The target is a DUF3794 domain-containing protein from Eubacteriales.

Target sequence: MGKIQRDLIEYNGINDCPIKNTANFNQINIEERFCIPNQKPDMEQITRVWVKGKVVDYEIVKTPIGTSLEGQTVTGYKILVCGDINYKVEYVALEATQSVHTAHTTIPFCAYAVLPENTNPNARINSTILIEDVLSEQVDKRCIYNNITMMLLVDIC

Starting minibinder sequence: HLDYDDESDRRRFRRETLKLVKDYLEDLLDSGKDSFEEYLQFLAAFSLQNSWQSQFDFVLSVRQ

The two are predicted to dock like this:
């Protein structure tokens, strides 16, 4: 996981490695509005963000099979995934001391990916969340708009 | 109804969403109708839900 500096904000947890040419993946975009707890002081400037995603649970489901307009059979297996995005922010407080504070939250999500036509429904599946991009934009003194793009990678054993 | 800061509510969201989506897709497969287009429409619409609240609302709306 790499570090990216953008617009005075250091982003931590964004994937900096090329994604392998694999067939079992999906891209997921999550928007979230996060407001810091009432006990914490107002924000002047966000300085650092940490983001990490994980899969918590999954199900393999059988889905209808059909023919695309090009005449190709579409697979009948999907993986349904639910997981968590752990988000932490560091900021300079809007106060005379300009003290540094942090706040964190957990953002749940669900997603799916297409599995191969010959999927064994009893196969072991390893699934991974890679953070592709993060944008944290301060909306006001207390709230942040987050836009998080991630990849669900599925490895069938 | 759900507060995403509460671990038990996050667990409930994950479990209920997985169950409802799985049950819906399996019912769609079992219906014997021209279910392929409905399946594509469902997955496309689900992919457009980019927050956990909208994902949950969408899944609950298709249960009816």
């Amino acid at each position: 996981m790499g570090k990216i500096q953008r617009d005075l904000i250091e982003y931590n947890g964004i994937n900096d490695c090329p994604i392998k040419n694999t067939a079992n993946f999906n891209q997921i975009n999550i928007e979230e509005r996060f407001c810091i707890p009432n006990q914490k002081p107002d924000m002047e400037q966000i300085t650092r963000v940490w983001v990490k995603g994980k899969v918590v649970d999954y199900e393999i489901v059988k889905t209808p099979i059909g023919t695309s307009l090009e005449g190709q059979t579409v697979t009948g297996y999907k993986i349904l995934v639910c997981g968590d995005i752990n988000y932490k922010v560091e900021y300079v407080a809007l106060e005379a001391t300009q003290s540094v504070h942090t706040a964190h939250t957990t953002i749940p999500f669900c997603a799916y990916a297409v599995l191969p036509e010959n999927t064994n429904p009893n196969a072991r599946i390893n699934s991974t969340i890679l953070i592709e991009d993060v944008l944290s934009e301060q909306v006001d003194k207390r709230c942040i708009y987050n836009n998080i793009t991630m990849m669900l990678l599925v490895d069938i054993c | 109804h759900l507060d995403y800061d509460d671990e038990s509510d996050r667990r409930r969201f994950r479990r209920e969403t997985l169950k409802l989506v799985k049950d819906y897709l399996e019912d769609l497969l079992d219906s014997g109708k021209d279910s392929f287009e409905e399946y594509l429409q469902f997955l496309a619409a689900f992919s457009l839900q980019n927050s956990w609240q909208s994902q949950f609302d969408f899944v609950l709306s298709v249960r009816q």

All structures and binding outcomes here are predictions drawn from modelled interfaces, not measurements.

## Mutant 1: F36V and F46Q

With F36V and F46Q in helix 2, the binder was predicted to bind far more weakly than the starting design. F36 had covered the target's P64–G66 loop and V74, while F46 lay along its C110–Y112 strand. The mutant could not be placed reliably, so lost aromatic packing was only a plausible explanation, and the starting design remained the running best.

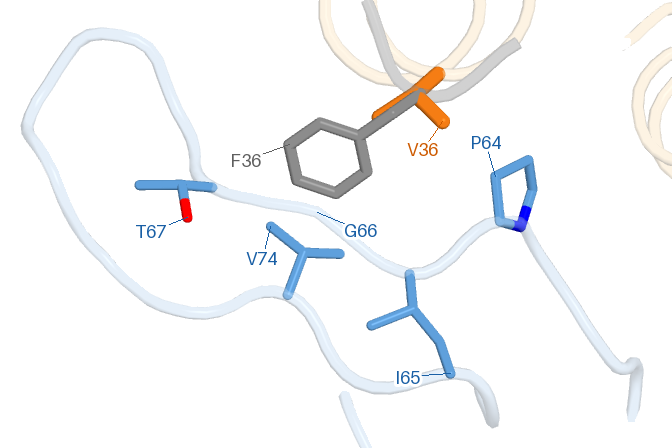
F36V beside target P64–T67 and V74, with the old side chain in gray, the new one in orange and target residues in blue. Throughout, dashed lines are the polar contacts of just the one model drawn; the discussion ignores those that don't recur across predictions.

## Mutant 2: L2W and N50R

The loop substitutions L2W and N50R improved the modelled interface. Position 2 made no lasting contact with either side chain. R50 kept the asparagine's backbone pairing with target E31, formed a salt bridge to its carboxylate and hydrogen-bonded to target N29. The long, positive side chain was the likelier contributor, though this pair did not isolate it. Both substitutions were carried forward.

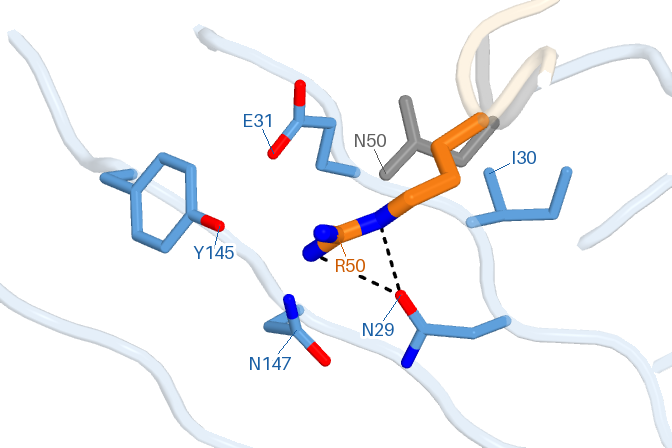
N50R with target N29, I30, E31, Y145 and N147.

## Mutant 3: T17N and L18Q

T17N and L18Q, in helix 1, were expected to reduce affinity sharply and were dropped. T17 had touched target C110, and L18 had spanned target D57–E59 and L80–C82. No dependable binding mode emerged for the mutant, but amides were probably a poor match for the nonpolar surface around target L80, C82 and C110.

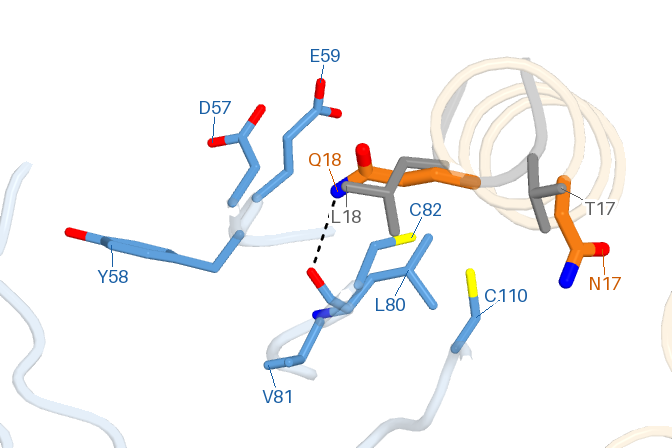
L18Q and T17N near target D57–E59, L80–C82 and C110.

## Mutant 4: Y39M

The helix 2 mutant Y39M was predicted to bind more tightly and became the running best. The tyrosine had hydrogen-bonded to target T63 and K78 and also touched P64 and V74, whereas methionine rested only on T63. These local contacts did not explain the gain. The binder may have settled differently, since its Y4 and D5 regained hydrogen bonds to target E32 and T105, although other contacts were lost.

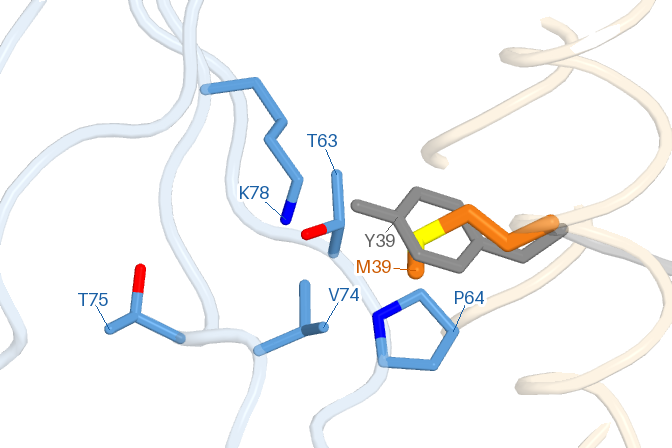
Y39M among target T63, P64, V74, T75 and K78.

## Mutant 5: R14Q

R14Q, in helix 1, left predicted affinity about the same and was not kept. Arginine had formed a salt bridge with target D84 and lain against V56, C82 and G83. Glutamine stayed on C82 and hydrogen-bonded to D84 and the G83 backbone, suggesting that neutral hydrogen bonds could stand in for the charge pair.

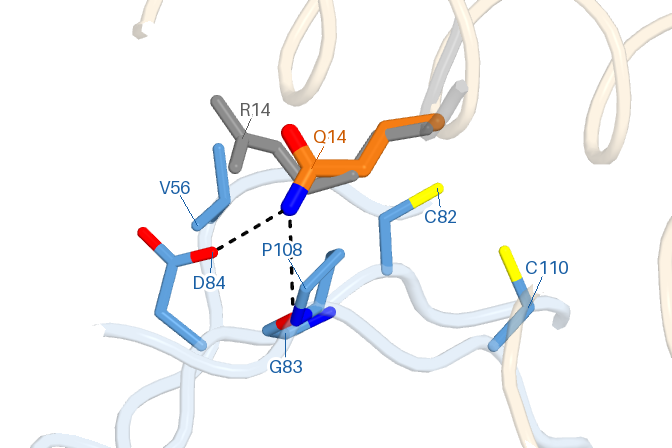
R14Q with target V56, C82–D84, P108 and C110.

## Mutant 6: S47L and Q55E

Combining S47L in helix 2 with Q55E in helix 3 made the modelled interface deteriorate, and neither was retained. Serine had only grazed target Y112, while leucine reached I28 and A111. E55, however, lost the glutamine's hydrogen bond to the target C110 backbone and most of its packing. A carboxylate cannot donate a hydrogen bond as an amide can, which may have outweighed the leucine's new contacts.

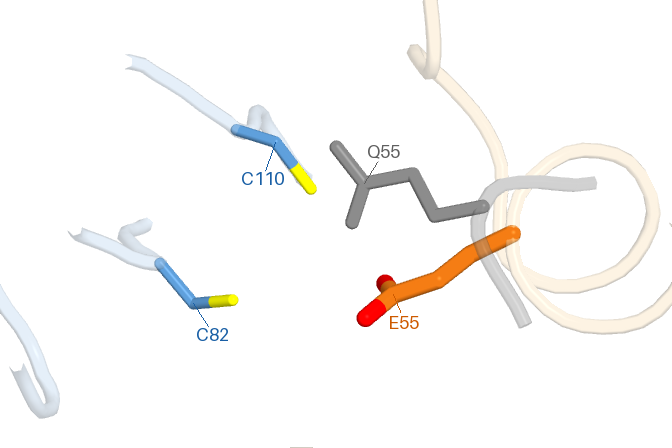
Q55E near target C82 and C110, with the old binder superposed on the new pose.

## Mutant 7: Q55F

On its own, Q55F was expected to reduce affinity, so glutamine stayed. The ring still leaned on target C110 but could not hydrogen-bond to its backbone. New contacts from binder S47 and L48 to target N29 did not compensate, and binder Y4 and D5 lost their hydrogen bonds. Packing alone seemed insufficient at position 55.

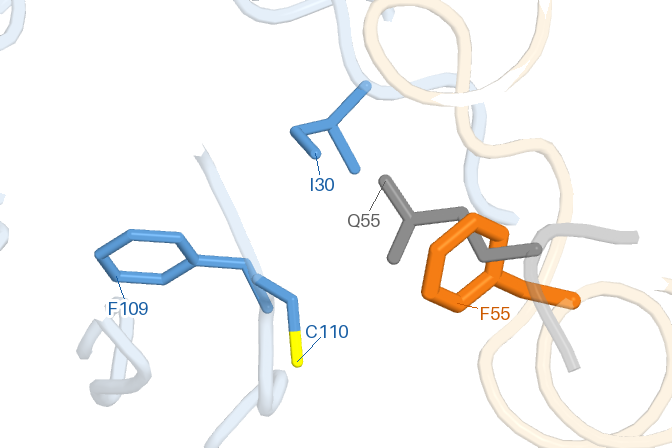
Q55F beside target I30, F109 and C110.

## Mutant 8: F13T

The helix 1 mutant F13T was predicted to bind far more weakly than the running best and was discarded. Phenylalanine had lain across target P108, F109 and C110, whereas threonine made no persistent contact. The short, polar side chain presumably left this hydrophobic stretch of strand uncovered.

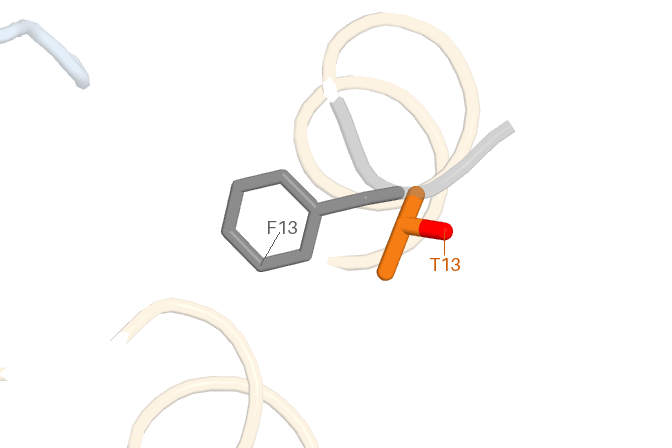
F13T, with the old binder superposed on the new pose and no target residue near enough to draw.

## Mutant 9: L40Y and S51L

With L40Y in helix 2 and S51L in the following loop, the modelled interface deteriorated, and the pair was set aside. L40 had only brushed target V74, and S51 target E31. Now Y40 met target S68 and hydrogen-bonded to E70, while L51 rested against target E31. These added contacts offered no clear reason for the decline.

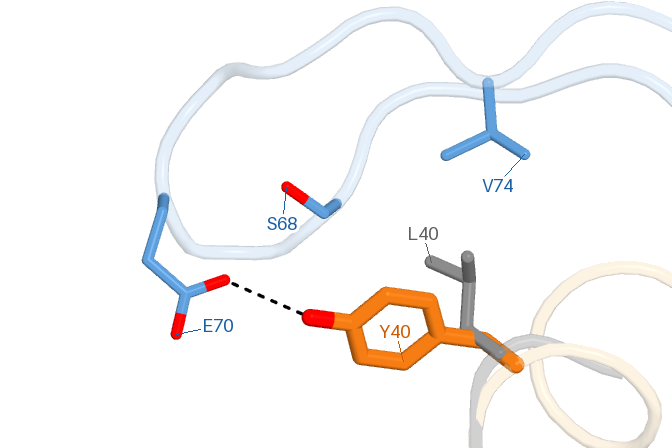
L40Y with target S68, E70 and V74.

## Mutant 10: R10D and F13S

R10D and F13S, both in helix 1, were expected to reduce affinity greatly and went no further. R10's contacts with target T106 and P108 disappeared, as did F13's with P108–C110, and the binder shifted. Both replacements were probably too short to reach the strand, and aspartate may also have been unwelcome near target D84.

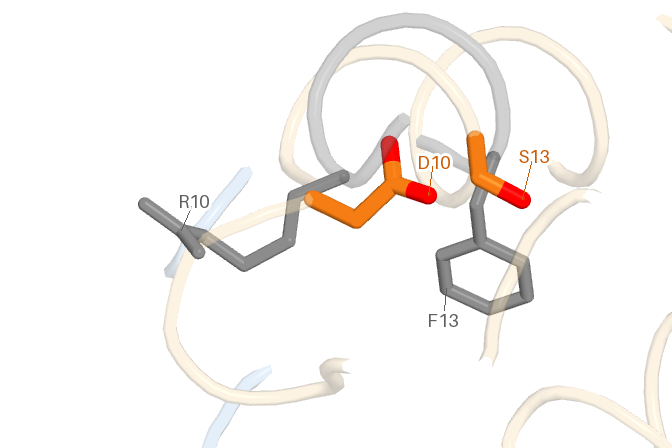
F13S and R10D, with the old binder overlaid on the new pose and no target residue within drawing range.

## Mutant 11: K22R and S51D

Predicted binding was essentially unchanged by K22R in helix 1 and the loop substitution S51D, so the running best stood. Arginine reproduced the lysine's salt bridge to target E59 and its contact with V61. Aspartate, like serine, scarcely reached target E31. Either positive side chain appeared to serve at position 22.

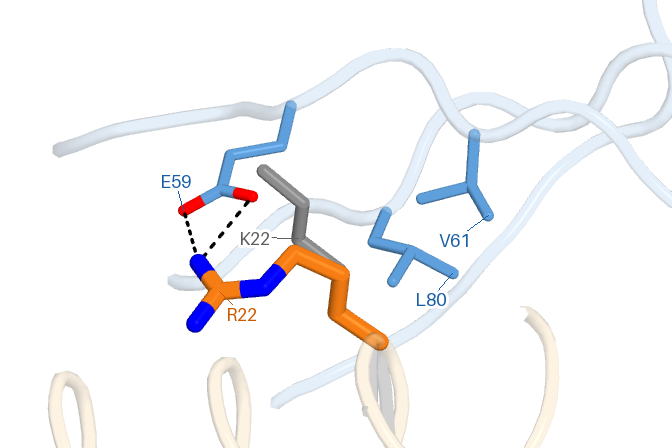
K22R beside target E59, V61 and L80.

## Mutant 12: F13L and R50N

The mutant pairing F13L with the reversion R50N was predicted to bind more weakly and was not adopted. Leucine, although hydrophobic, did not maintain the ring's contacts with target P108–C110. N50 kept the backbone pairing with target E31 but lost the arginine's hydrogen bond to N29. Either loss could have contributed.

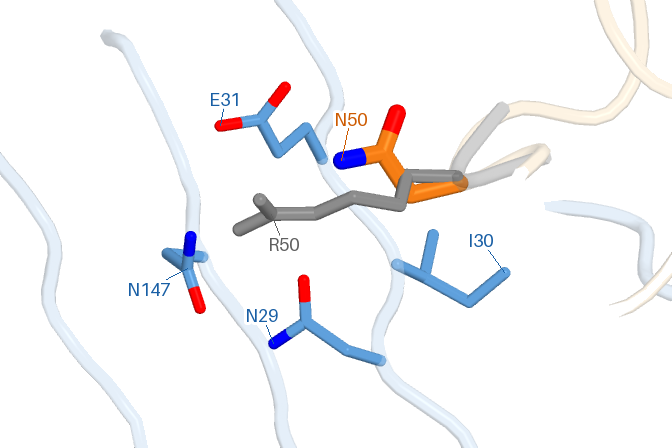
R50N with target N29, I30, E31 and N147.

## Mutant 13: F13N and Q55M

When F13N was combined with Q55M, the modelled interface deteriorated severely, and both were rejected. N13 lost touch with target P108–C110, while M55 lay against C110 without the glutamine's hydrogen bond. Both losses echoed the single substitutions at these positions and probably loosened the hold on the same target strand.

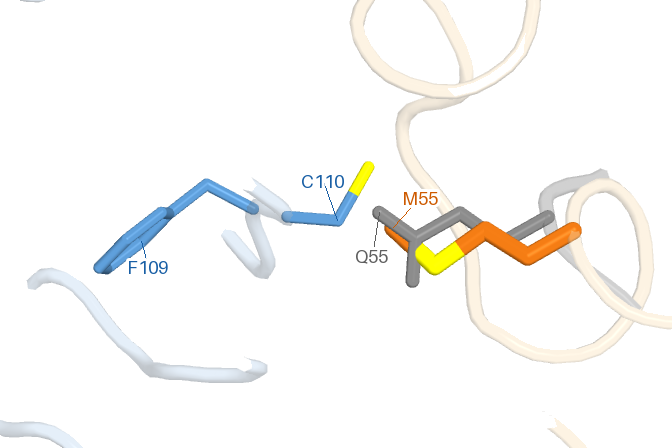
Q55M near target F109 and C110, with the old binder superposed on the new pose.

## Mutant 14: R10K and W52E

R10K in helix 1 and W52E in helix 3 were expected to reduce affinity by a wide margin and were not kept. Lysine traded the arginine's packing against target T106 and P108 for a salt bridge to D84. E52 touched target P108, as tryptophan had, but brought its negative charge close to D84. Repulsion and lost packing were both plausible causes.

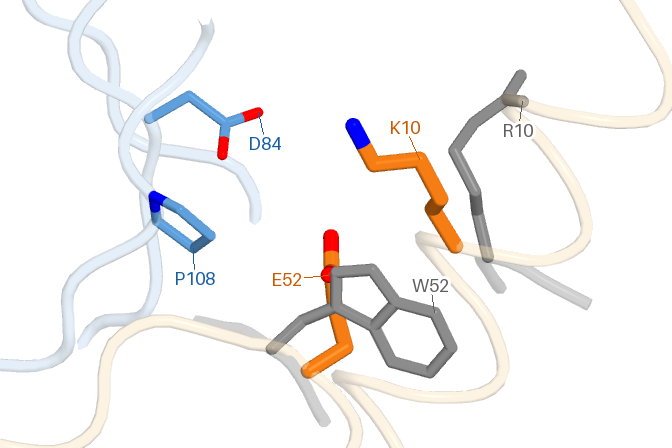
R10K and W52E with target D84 and P108, the old binder overlaid on the new pose.

## Mutant 15: L28F and M39I

Carrying L28F in helix 1 and M39I in helix 2, the binder was predicted to bind much more weakly, leaving the running best unchanged. L28 had skimmed target P64, and M39 had rested on T63. The mutant's placement was too uncertain to interpret, though a bulkier ring or a β-branched side chain might have disturbed the helices beside this target loop.

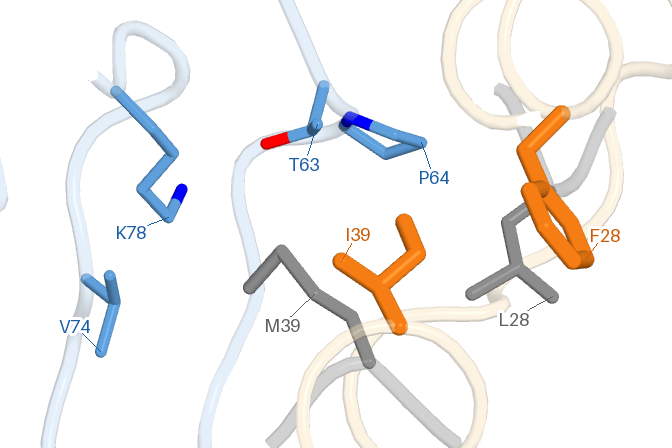
M39I and L28F near target T63, P64, V74 and K78.

## Mutant 16: R10Y

R10Y alone caused the modelled interface to deteriorate drastically, so arginine stayed. It had extended over target T106 and P108, and with tyrosine no reliable complex was found. Together with the paired aspartate and lysine mutants, this suggested that the site favored arginine's particular combination of reach, shape and charge.

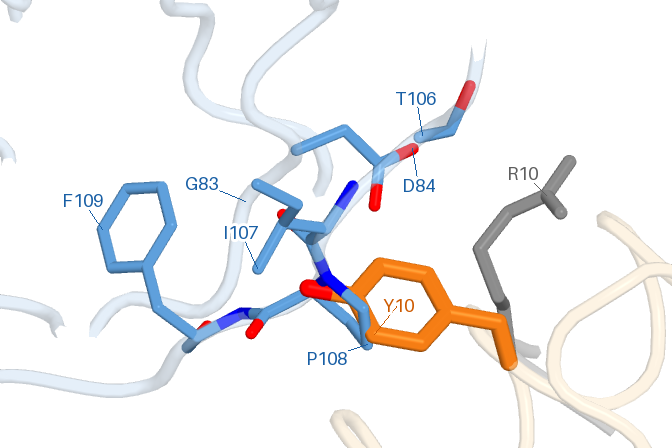
R10Y superposed on the earlier design's pose, with target G83, D84 and T106–F109.

## Mutant 17: L25N

The helix 1 substitution L25N was expected to reduce affinity steeply and was discarded. Leucine had nestled against target V61, T63 and L80, and asparagine held none of these contacts. Since the side chains are similar in size, the likely problem was a polar amide facing a largely nonpolar patch.

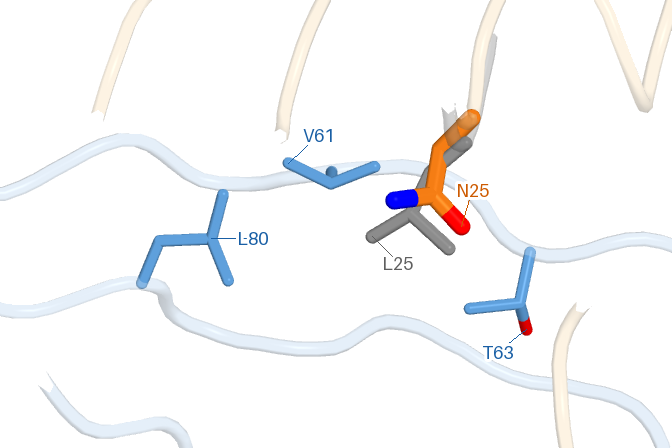
L25N with target V61, T63 and L80.

## Mutant 18: R14H and L29Q

With R14H and L29Q in helix 1, the binder was predicted to bind more tightly, and both were kept. Histidine preserved the contacts with target V56, C82 and G83, added P108 and hydrogen-bonded to the G83 backbone. It gave up the salt bridge to target D84, but binder R10 and R11 took over that pairing. Q29 touched target K62 and T63, where leucine had touched K62 and P64. The compact ring may have opened D84 to the neighboring arginines, although neither substitution was tested alone.

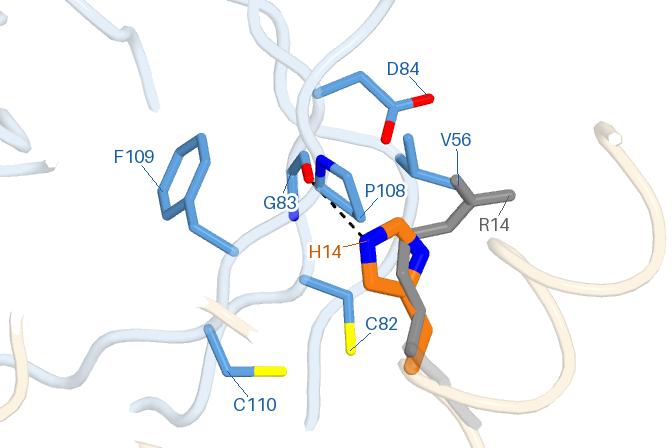
R14H among target V56, C82–D84 and P108–C110.

## The final design

Mutant 18 was the overall best. It carried L2W, R14H, L29Q, Y39M and N50R, had a confidently modelled interface, and was predicted to bind far more tightly than the starting design.

Final sequence: HWDYDDESDRRRFHRETLKLVKDYLEDLQDSGKDSFEEMLQFLAAFSLQRSWQSQFDFVLSVRQ

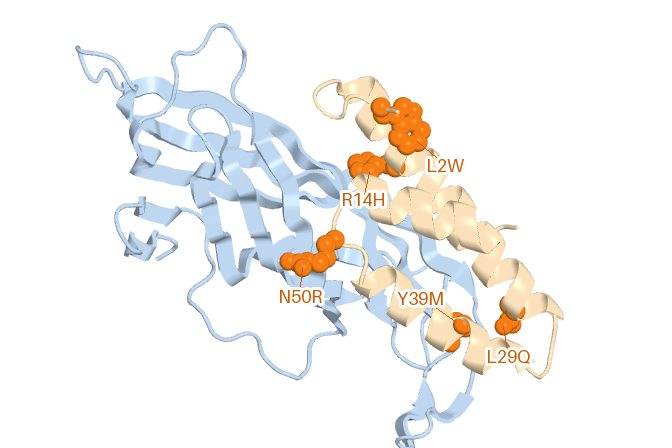
The whole final complex, with the target in pale blue, the binder in pale orange and side chains that differ from the start as orange spheres.

## What this target wants from a binder

The predictions favored a hydrophobic face on helix 1 laid across the target's strands. Single substitutions gave the clearest support to an aromatic F13 over target P108–C110, an aliphatic L25 against target V61 and T63, and arginine at position 10. Binder T17, L18, F36, F46 and W52 also appeared to supply useful packing, but were changed only in pairs.

Around that core, the models favored well-placed polar groups: glutamine at 55 for the target C110 backbone, probably arginine at 50 for target N29 and E31, and lysine or arginine at 22 facing target E59. Position 14 accepted arginine, glutamine or histidine, each making a polar contact with target G83 or D84. At 39, flexible methionine was preferred to tyrosine.

The predictions argued against shrinking the hydrophobic anchors or making them polar, removing the amide at 55, and probably placing an acid near target D84. Extra contacts alone did not guarantee a better modelled interface.